The target is nuclear receptor 2C2-associated protein from animals, or possibly one domain of it. Its site consists mostly of loops, where exposed hydrophobic side chains and a glycine-rich stretch lie among polar and charged groups.

Target sequence: MAHSLVCPETVSRVSSVLNRNTRQFGKKHLFDQDEETCWNSDQGPSQWVTLEFPQCICVSQLQIQFQGGFSSRQGRLEGSLGSEALSKIVDFYPEDNNSLQTFPVPPAEVDRLKVTFEDTTDFFGRVVIYHLRVLGKKKE

The starting design is a 68-residue minibinder: MKILEIPVTGKAYEELVIAGFEQKKKARKEFGKGILVHYKFQSEEILKMYVYRKGELIEIYQLKAKKQ

In silico complex, binder last:
């Protein structure tokens, strides 16, 4: 149960990447299990990650590890299934530290998720995230 | 506290962040891999890097942009 539901078939996108340097700072580092690599966003009032799963999942928990100083005081998880528009599942409120933080999610059936980070601790609105893990159950 | 002048040719905030992560690598070599780092921009041209070991603040670097 400790493994993320994000898999190679999951399509991911992020709001921005520092200096557009996707090789060094891009989205793949959210899911590569490498403690030394991270997604490093560019500046902006909010930052986000979208995930499209190859099948329906039931999400029940998020795990996120920020770089202290480049974190978010408020997060929002949205999801949808099939052709439905994204709707809010839960708000969460990270602490500004370097720990892998766990956020409970009311169980939701989705094939698409969007995680939005607002009220960033960084003056420029950047986030730096080493790990983003989506926990729950596959449908089937 | 150690003040480091970082030559910049473009956007200071981008180059300071890159310099900050390079300084984290140096700090890990100097103080050990068990340190934790916290960053804070004081302005568009000054990035502070706080180094903690076992919860104790052991060093502060001030990375100051120097326009070229």
């Amino acid at each position: 149960m400790a493994h993320s539901l994000v898999c190679p078939e999951t399509v991911s996108r992020v709001s921005s990447v520092l200096n557009r340097n996707t090789r060094q700072f891009g989205k793949k580092h959210l899911f590569d299990q490498d403690e030394e690599t991270c997604w490093n966003s560019d500046q902006g009032p909010s930052q986000w990650v979208t995930l499209e799963f190859p099948q329906c999942i039931c999400v029940s928990q998020l795990q996120i590890q920020f770089q202290g100083g480049f974190s978010s005081r408020q997060g929002r998880l949205e999801g949808s299934l099939g052709s439905e528009a994204l709707s809010k599942i839960v708000d969460f409120y990270p602490e500004d530290n370097n720990s892998l933080q766990t956020f409970p999610v009311p169980p939701a059936e989705v094939d698409r998720l969007k995680v939005t980070f607002e009220d960033t601790t960084d003056f420029f609105g950047r986030v730096v995230i080493y790990h983003l893990r989506v926990l729950g159950k596959k449908k089937e | 506290m150690k003040i480091l002048e970082i030559p910049v040719t473009g956007k200071a905030y981008e180059e300071l962040v890159i310099a900050g992560f390079e300084q984290k690598k140096k700090a890990r070599k100097e103080f050990g891999k068990g340190i934790l780092v916290h960053y804070k921009f004081q302005s568009e041209e000054i990035l502070k890097m706080y180094v903690y070991r076992k919860g104790e603040l052991i060093e502060i670097y001030q990375l100051k942009a120097k326009k070229q």

Nothing here is measured in a lab: the structures and the effect of every edit are computed predictions.

The binder meets the site mainly through its first helix and second strand. Each mutant is made from, and compared with, the best design so far, called the reference. Target residues are labeled as such, and all others are the binder's.

The first mutant combines Y39F and E44P. Y39, on the second strand, rests against target Q67 and F70 and shares a backbone hydrogen bond with target G68, while loop residue E44 touches target F124. The calculation favors the pair, and both edits are carried forward. F39 keeps the same contacts, P44 also reaches target F123, and F21 gains target F70. Less polar side chains may suit this aromatic patch, though neither edit can be credited alone.

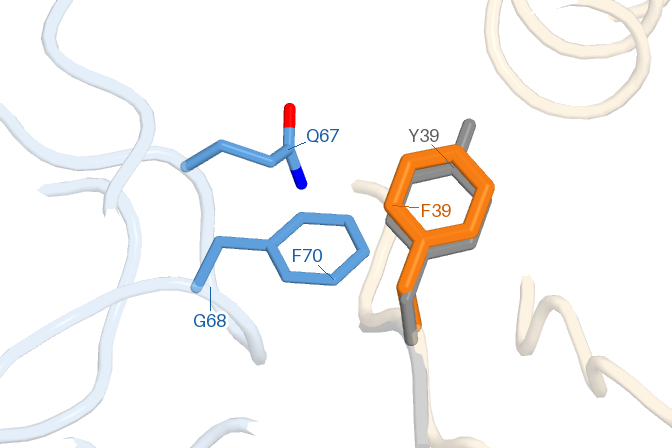
Y39F beside target Q67, G68 and F70, with the old side chain gray, the new one orange and target residues blue. The close-ups each come from a single predicted structure, whose polar contacts are dashed; only those that persist from model to model count as bonds in the text.

V17E and F21V alter the first helix, where V17 touches target L18 and R126, and F21 lies against target Q67, F70 and V128. This mutant ranks worse. E17 gains a hydrogen bond to target N40 and a salt bridge with target R126, but V21 only grazes the surface. Losing the ring's packing may outweigh the polar gains.

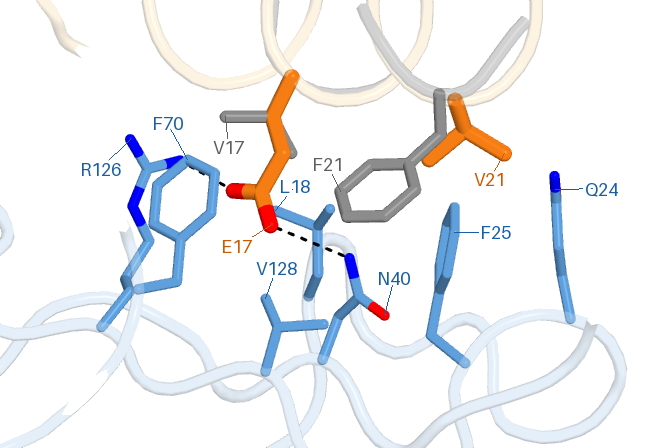
V17E and F21V among target L18, N40, F70, R126 and V128.

E14D shortens a helix residue that touches target L18 and sits near the like charge of target D42. By the model, the mutant is more likely to bind, and it becomes the reference. D14 remains near that acid but adds a salt bridge with target R126. I18 gains target L18, while Y13 loses its hydrogen bond to target D42. The shorter side chain probably places its carboxylate better for the arginine.

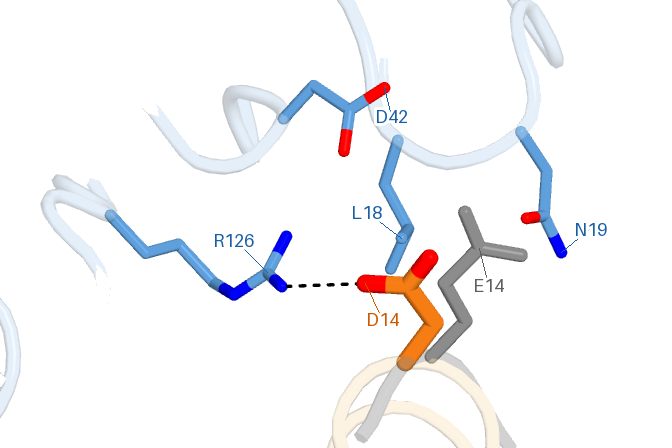
E14D with target L18, N19, D42 and R126.

L36I changes a second-strand residue that just brushes target N98. The ranking is essentially unchanged, so leucine stays. I36 sits more firmly against the same asparagine, which apparently adds little.

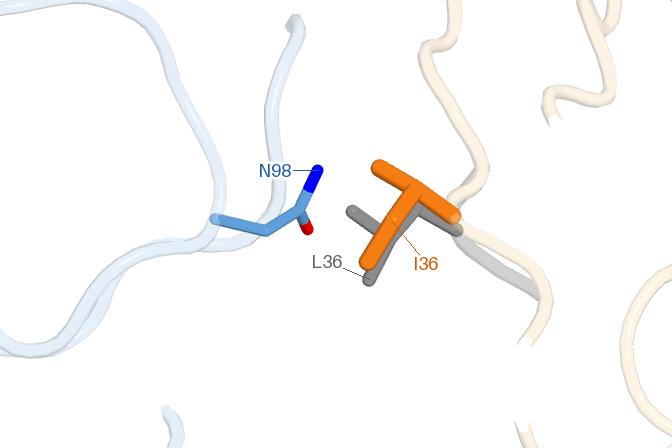
L36I next to target N98.

D14E and V17I come together, at helix positions that both contact target R126, through a salt bridge and packing respectively. The calculation strongly disfavors this mutant. I17 touches target L18, F70 and R126, but the salt bridge disappears and I18 loses target L18. Undoing the earlier aspartate gain likely explains part of the drop, and the bulkier isoleucine may add to it.

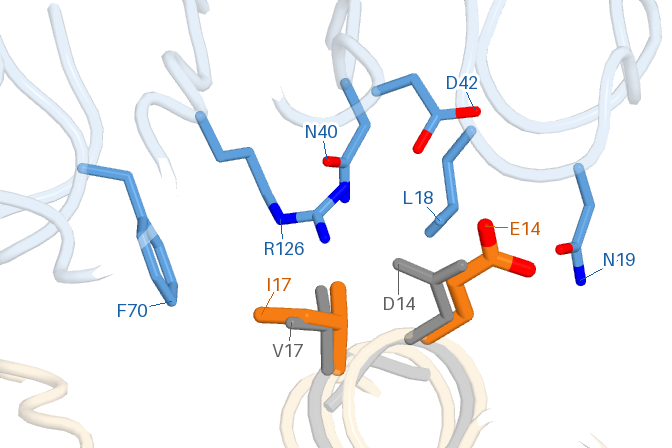
D14E and V17I near target L18, D42, F70 and R126.

Y52F removes a hydroxyl on the third strand, from a residue with no lasting target contact. It is expected neither to help nor to hurt, and is not kept. F52 also stays clear of the target, presumably the reason so little changes.

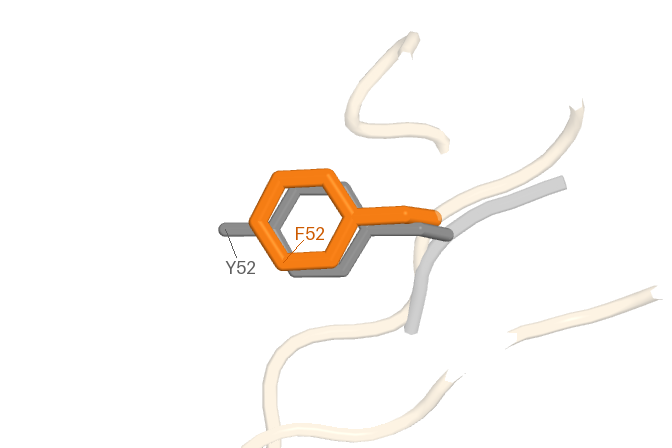
Y52F, with no target residue near enough to draw.

R28K swaps the helix residue that forms a salt bridge with target E36. The mutant ranks about level, and the reference stands. Lysine makes the same bridge, suggesting that either positive side chain serves.

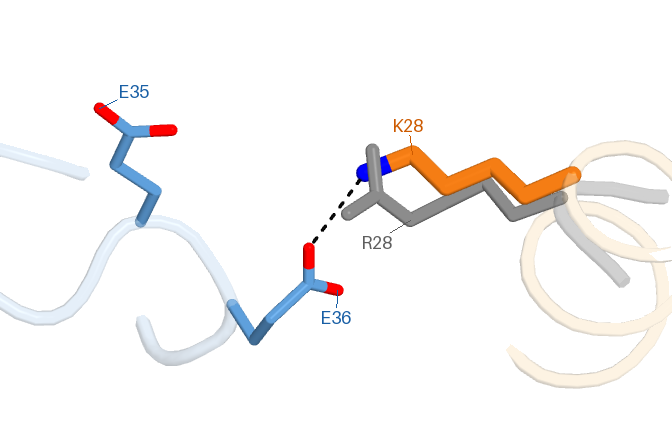
R28K beside target E35 and E36.

V17I is next paired with H38S. V17 leans on target R126, and H38, on the second strand, covers target G68 and G69. Together the edits are expected to hurt. I17 keeps the arginine contact, but S38 hardly reaches the glycines and F21 loses target F70. Poorer coverage of the glycine loop, crowding by isoleucine, or both could be responsible.

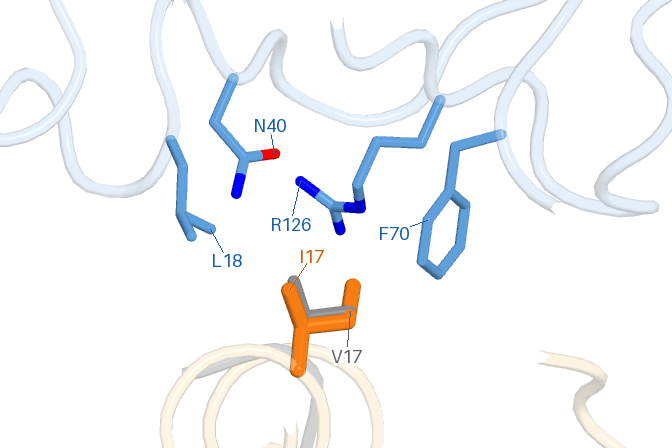
V17I with target L18, N40, F70 and R126.

V17K replaces the same valine, which lies against target R126, with a long, positive side chain. The model makes this mutant far less likely to bind. K17 hydrogen-bonds to target N40 and the backbone of target S41, and touches target F70, yet its charge ends up near the arginine's. Repulsion and the cost of shedding water probably exceed what the new bonds return.

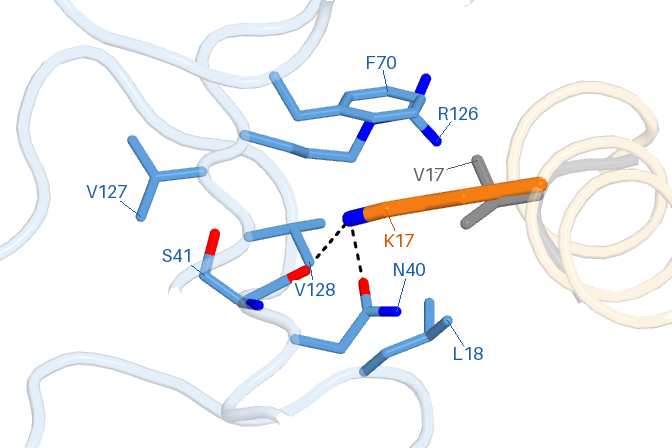
V17K among target N40, S41, F70 and R126.

F39L exchanges the strand's ring that rests on target Q67 and F70 for a branched aliphatic group. It ranks far worse. L39 retains both partners and the backbone bond to target G68, so the contacts alone do not explain the result. Perhaps a broad, flat ring, which tyrosine also supplies, fills this space better.

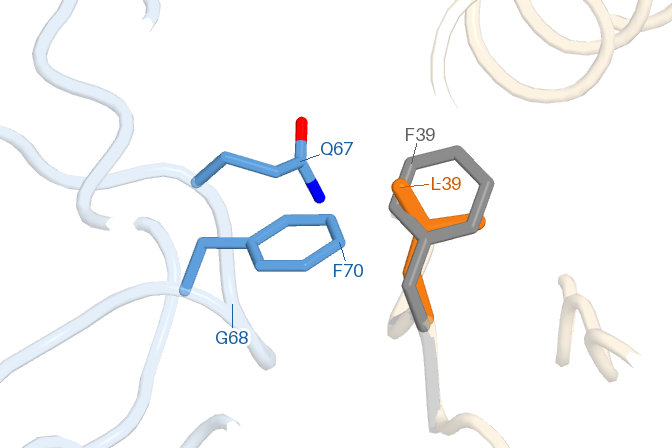
F39L against target Q67, G68 and F70.

Y13T and V37T put threonines on the helix and the strand. Y13 touches target Q43 and F124, while the backbone of V37 hydrogen-bonds to target Q67 and N98. The mutant ranks better and takes over as the reference. T13 hydrogen-bonds to target Q43 while still touching target F124, and T37 adds a side-chain bond to target Q67. Either hydroxyl, or both, may help by pairing with a glutamine.

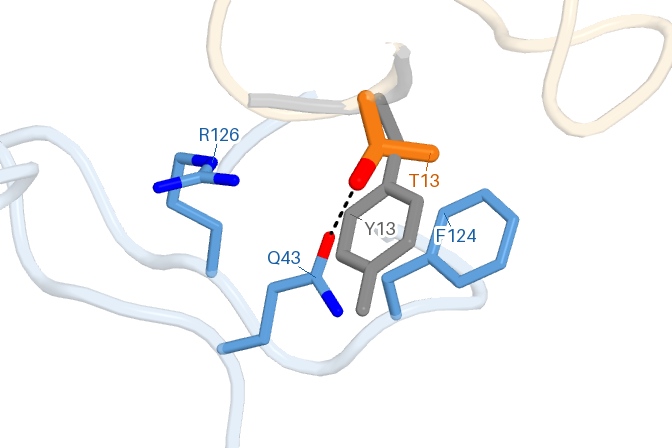
Y13T near target Q43, F124 and R126.

V17L enlarges the valine, which in this reference contacts target F70 and R126. The edit is disfavored by the calculation. L17 adds target L18, but F21 loses target F70. Target R126 also gains a hydrogen bond from T13 and a positive neighbor in K11. Even uncharged bulk here seems to disturb the surrounding fit.

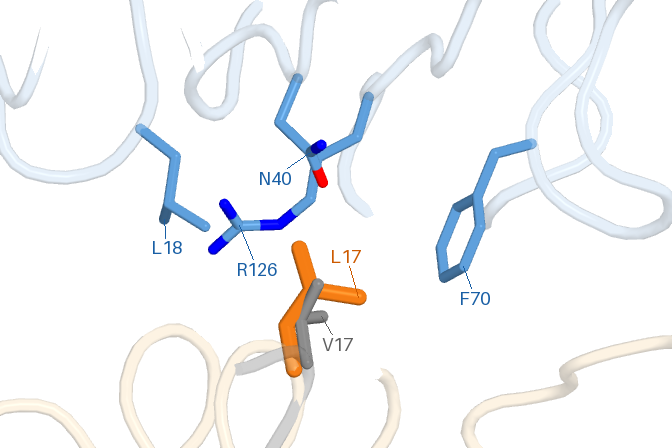
V17L with target L18, N40, F70 and R126.

F21Y and K24T change successive helix turns, where F21 nestles against target Q67, F70 and V128, and K24 hydrogen-bonds to target Q67 and Y130. Binding is less likely, by the model. Y21 shifts to target F25 and N40, hydrogen-bonding to the latter, T24 makes no stable contact, and R28 loses its bridge to target E36. The hydroxyl may draw the ring out of place, while threonine appears too short to replace lysine.

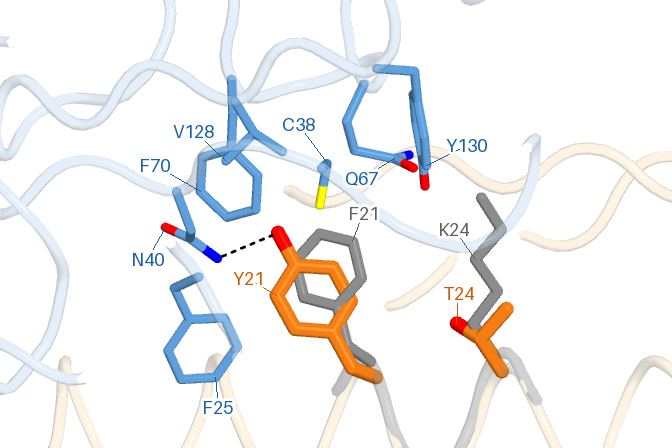
F21Y and K24T among target F25, N40, Q67, F70 and Y130.

F21Y with K24A revisits that ring over target V128 and the lysine bonded to target Q67 and Y130. This combination also ranks worse. Y21 now bonds to the backbone of target E36 and touches target C38, while A24 is out of reach. The original contacts vanish at both positions, so either edit could account for the loss.

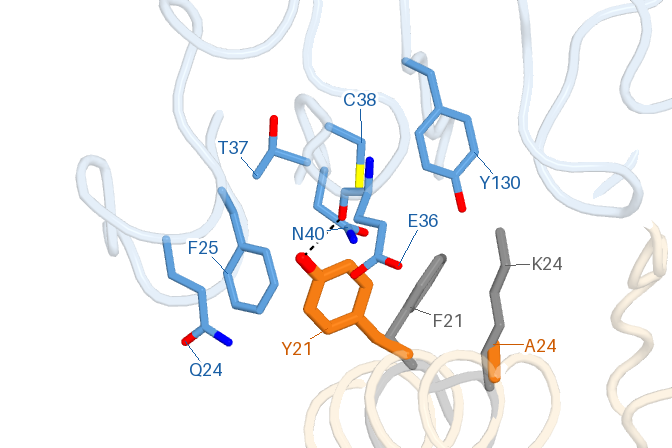
F21Y and K24A near target E36, C38 and Y130.

V17N and F21L replace helix residues that both lie against target F70. The calculation disfavors them. N17 touches target L18 and F70 and hydrogen-bonds to target N40, but L21 only skims the site. Nearby, K11 takes over from T13 in bonding to target Q43. Once more, a polar gain seems not to repay lost aromatic packing.

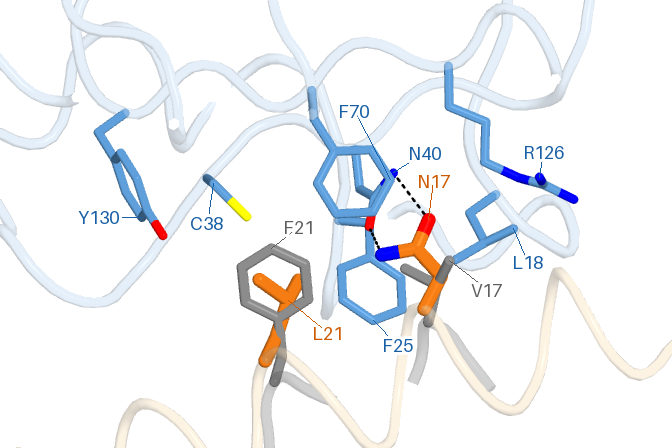
V17N and F21L with target L18, F25, N40, F70 and R126.

F21L and K24H alter the ring resting on target Q67, F70 and V128 and the lysine bonded to target Q67 and Y130. The pair is expected to hurt. L21 holds only target V128, H24 makes glancing contacts, and T37 loses its backbone bond to target N98. New contacts from K25 to target E36 and from R28 to target E35 apparently cannot offset the looser center.

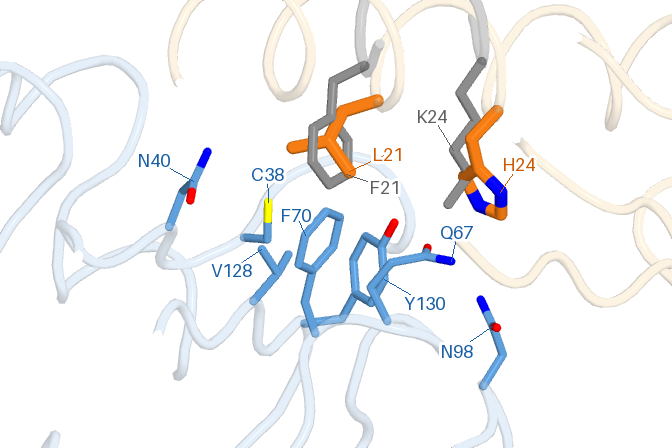
F21L and K24H beside target Q67, F70, N98, V128 and Y130.

K11R changes a loop residue that scarcely meets target D42 and Q43. The calculation shows no clear preference, so lysine remains. R11 forms a salt bridge with target D42 and settles against target Q43, but such peripheral contacts may gain little in competition with water.

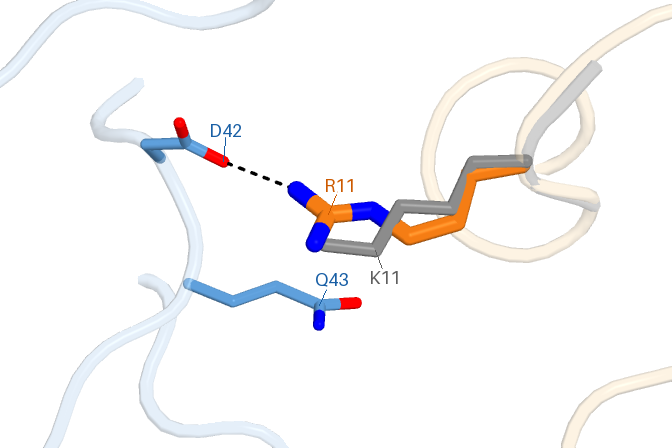
K11R next to target D42 and Q43.

The best design carries Y13T, E14D, V37T, Y39F and E44P. It ranks far better than the start, and its interface is predicted with confidence.

Final sequence: MKILEIPVTGKATDELVIAGFEQKKKARKEFGKGILTHFKFQSPEILKMYVYRKGELIEIYQLKAKKQ

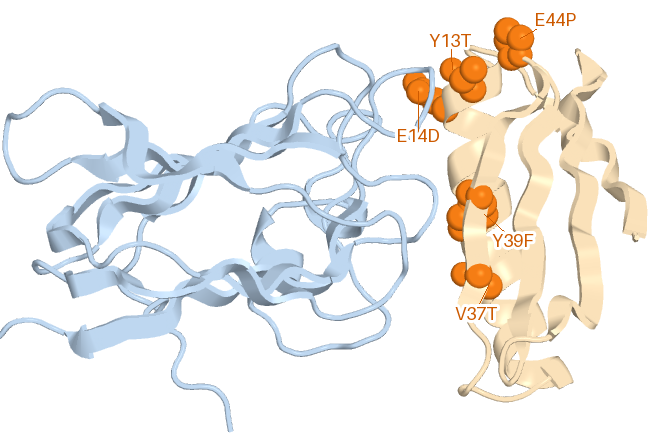
The final complex, with the target pale blue, the binder pale orange and side chains that differ from the start as orange spheres.

For this target, the predictions favor an aromatic center, with F21, F39 and F41 gathered around target F70. The second strand supplies backbone hydrogen bonds from positions 37 and 39, and H38 covers the target's glycines. Around this center they favor well-placed polar groups: aspartate at 14 for target R126, lysine at 24 for target Q67 and Y130, and arginine or lysine at 28 for target E36. Threonines at 13 and 37 face target glutamines, and proline at 44 meets target F124. The evidence for these three, as for positions 21, 24 and 38, comes only from paired edits, and F41 is untested.

Position 17 fares best as a small, nonpolar valine, since every mutant with a larger or more polar residue there ranks worse. The predictions weigh most heavily against lysine at 17, leucine at 39, and the combination of D14E with V17I. They also suggest avoiding new hydrogen bonds that come at the expense of the central packing.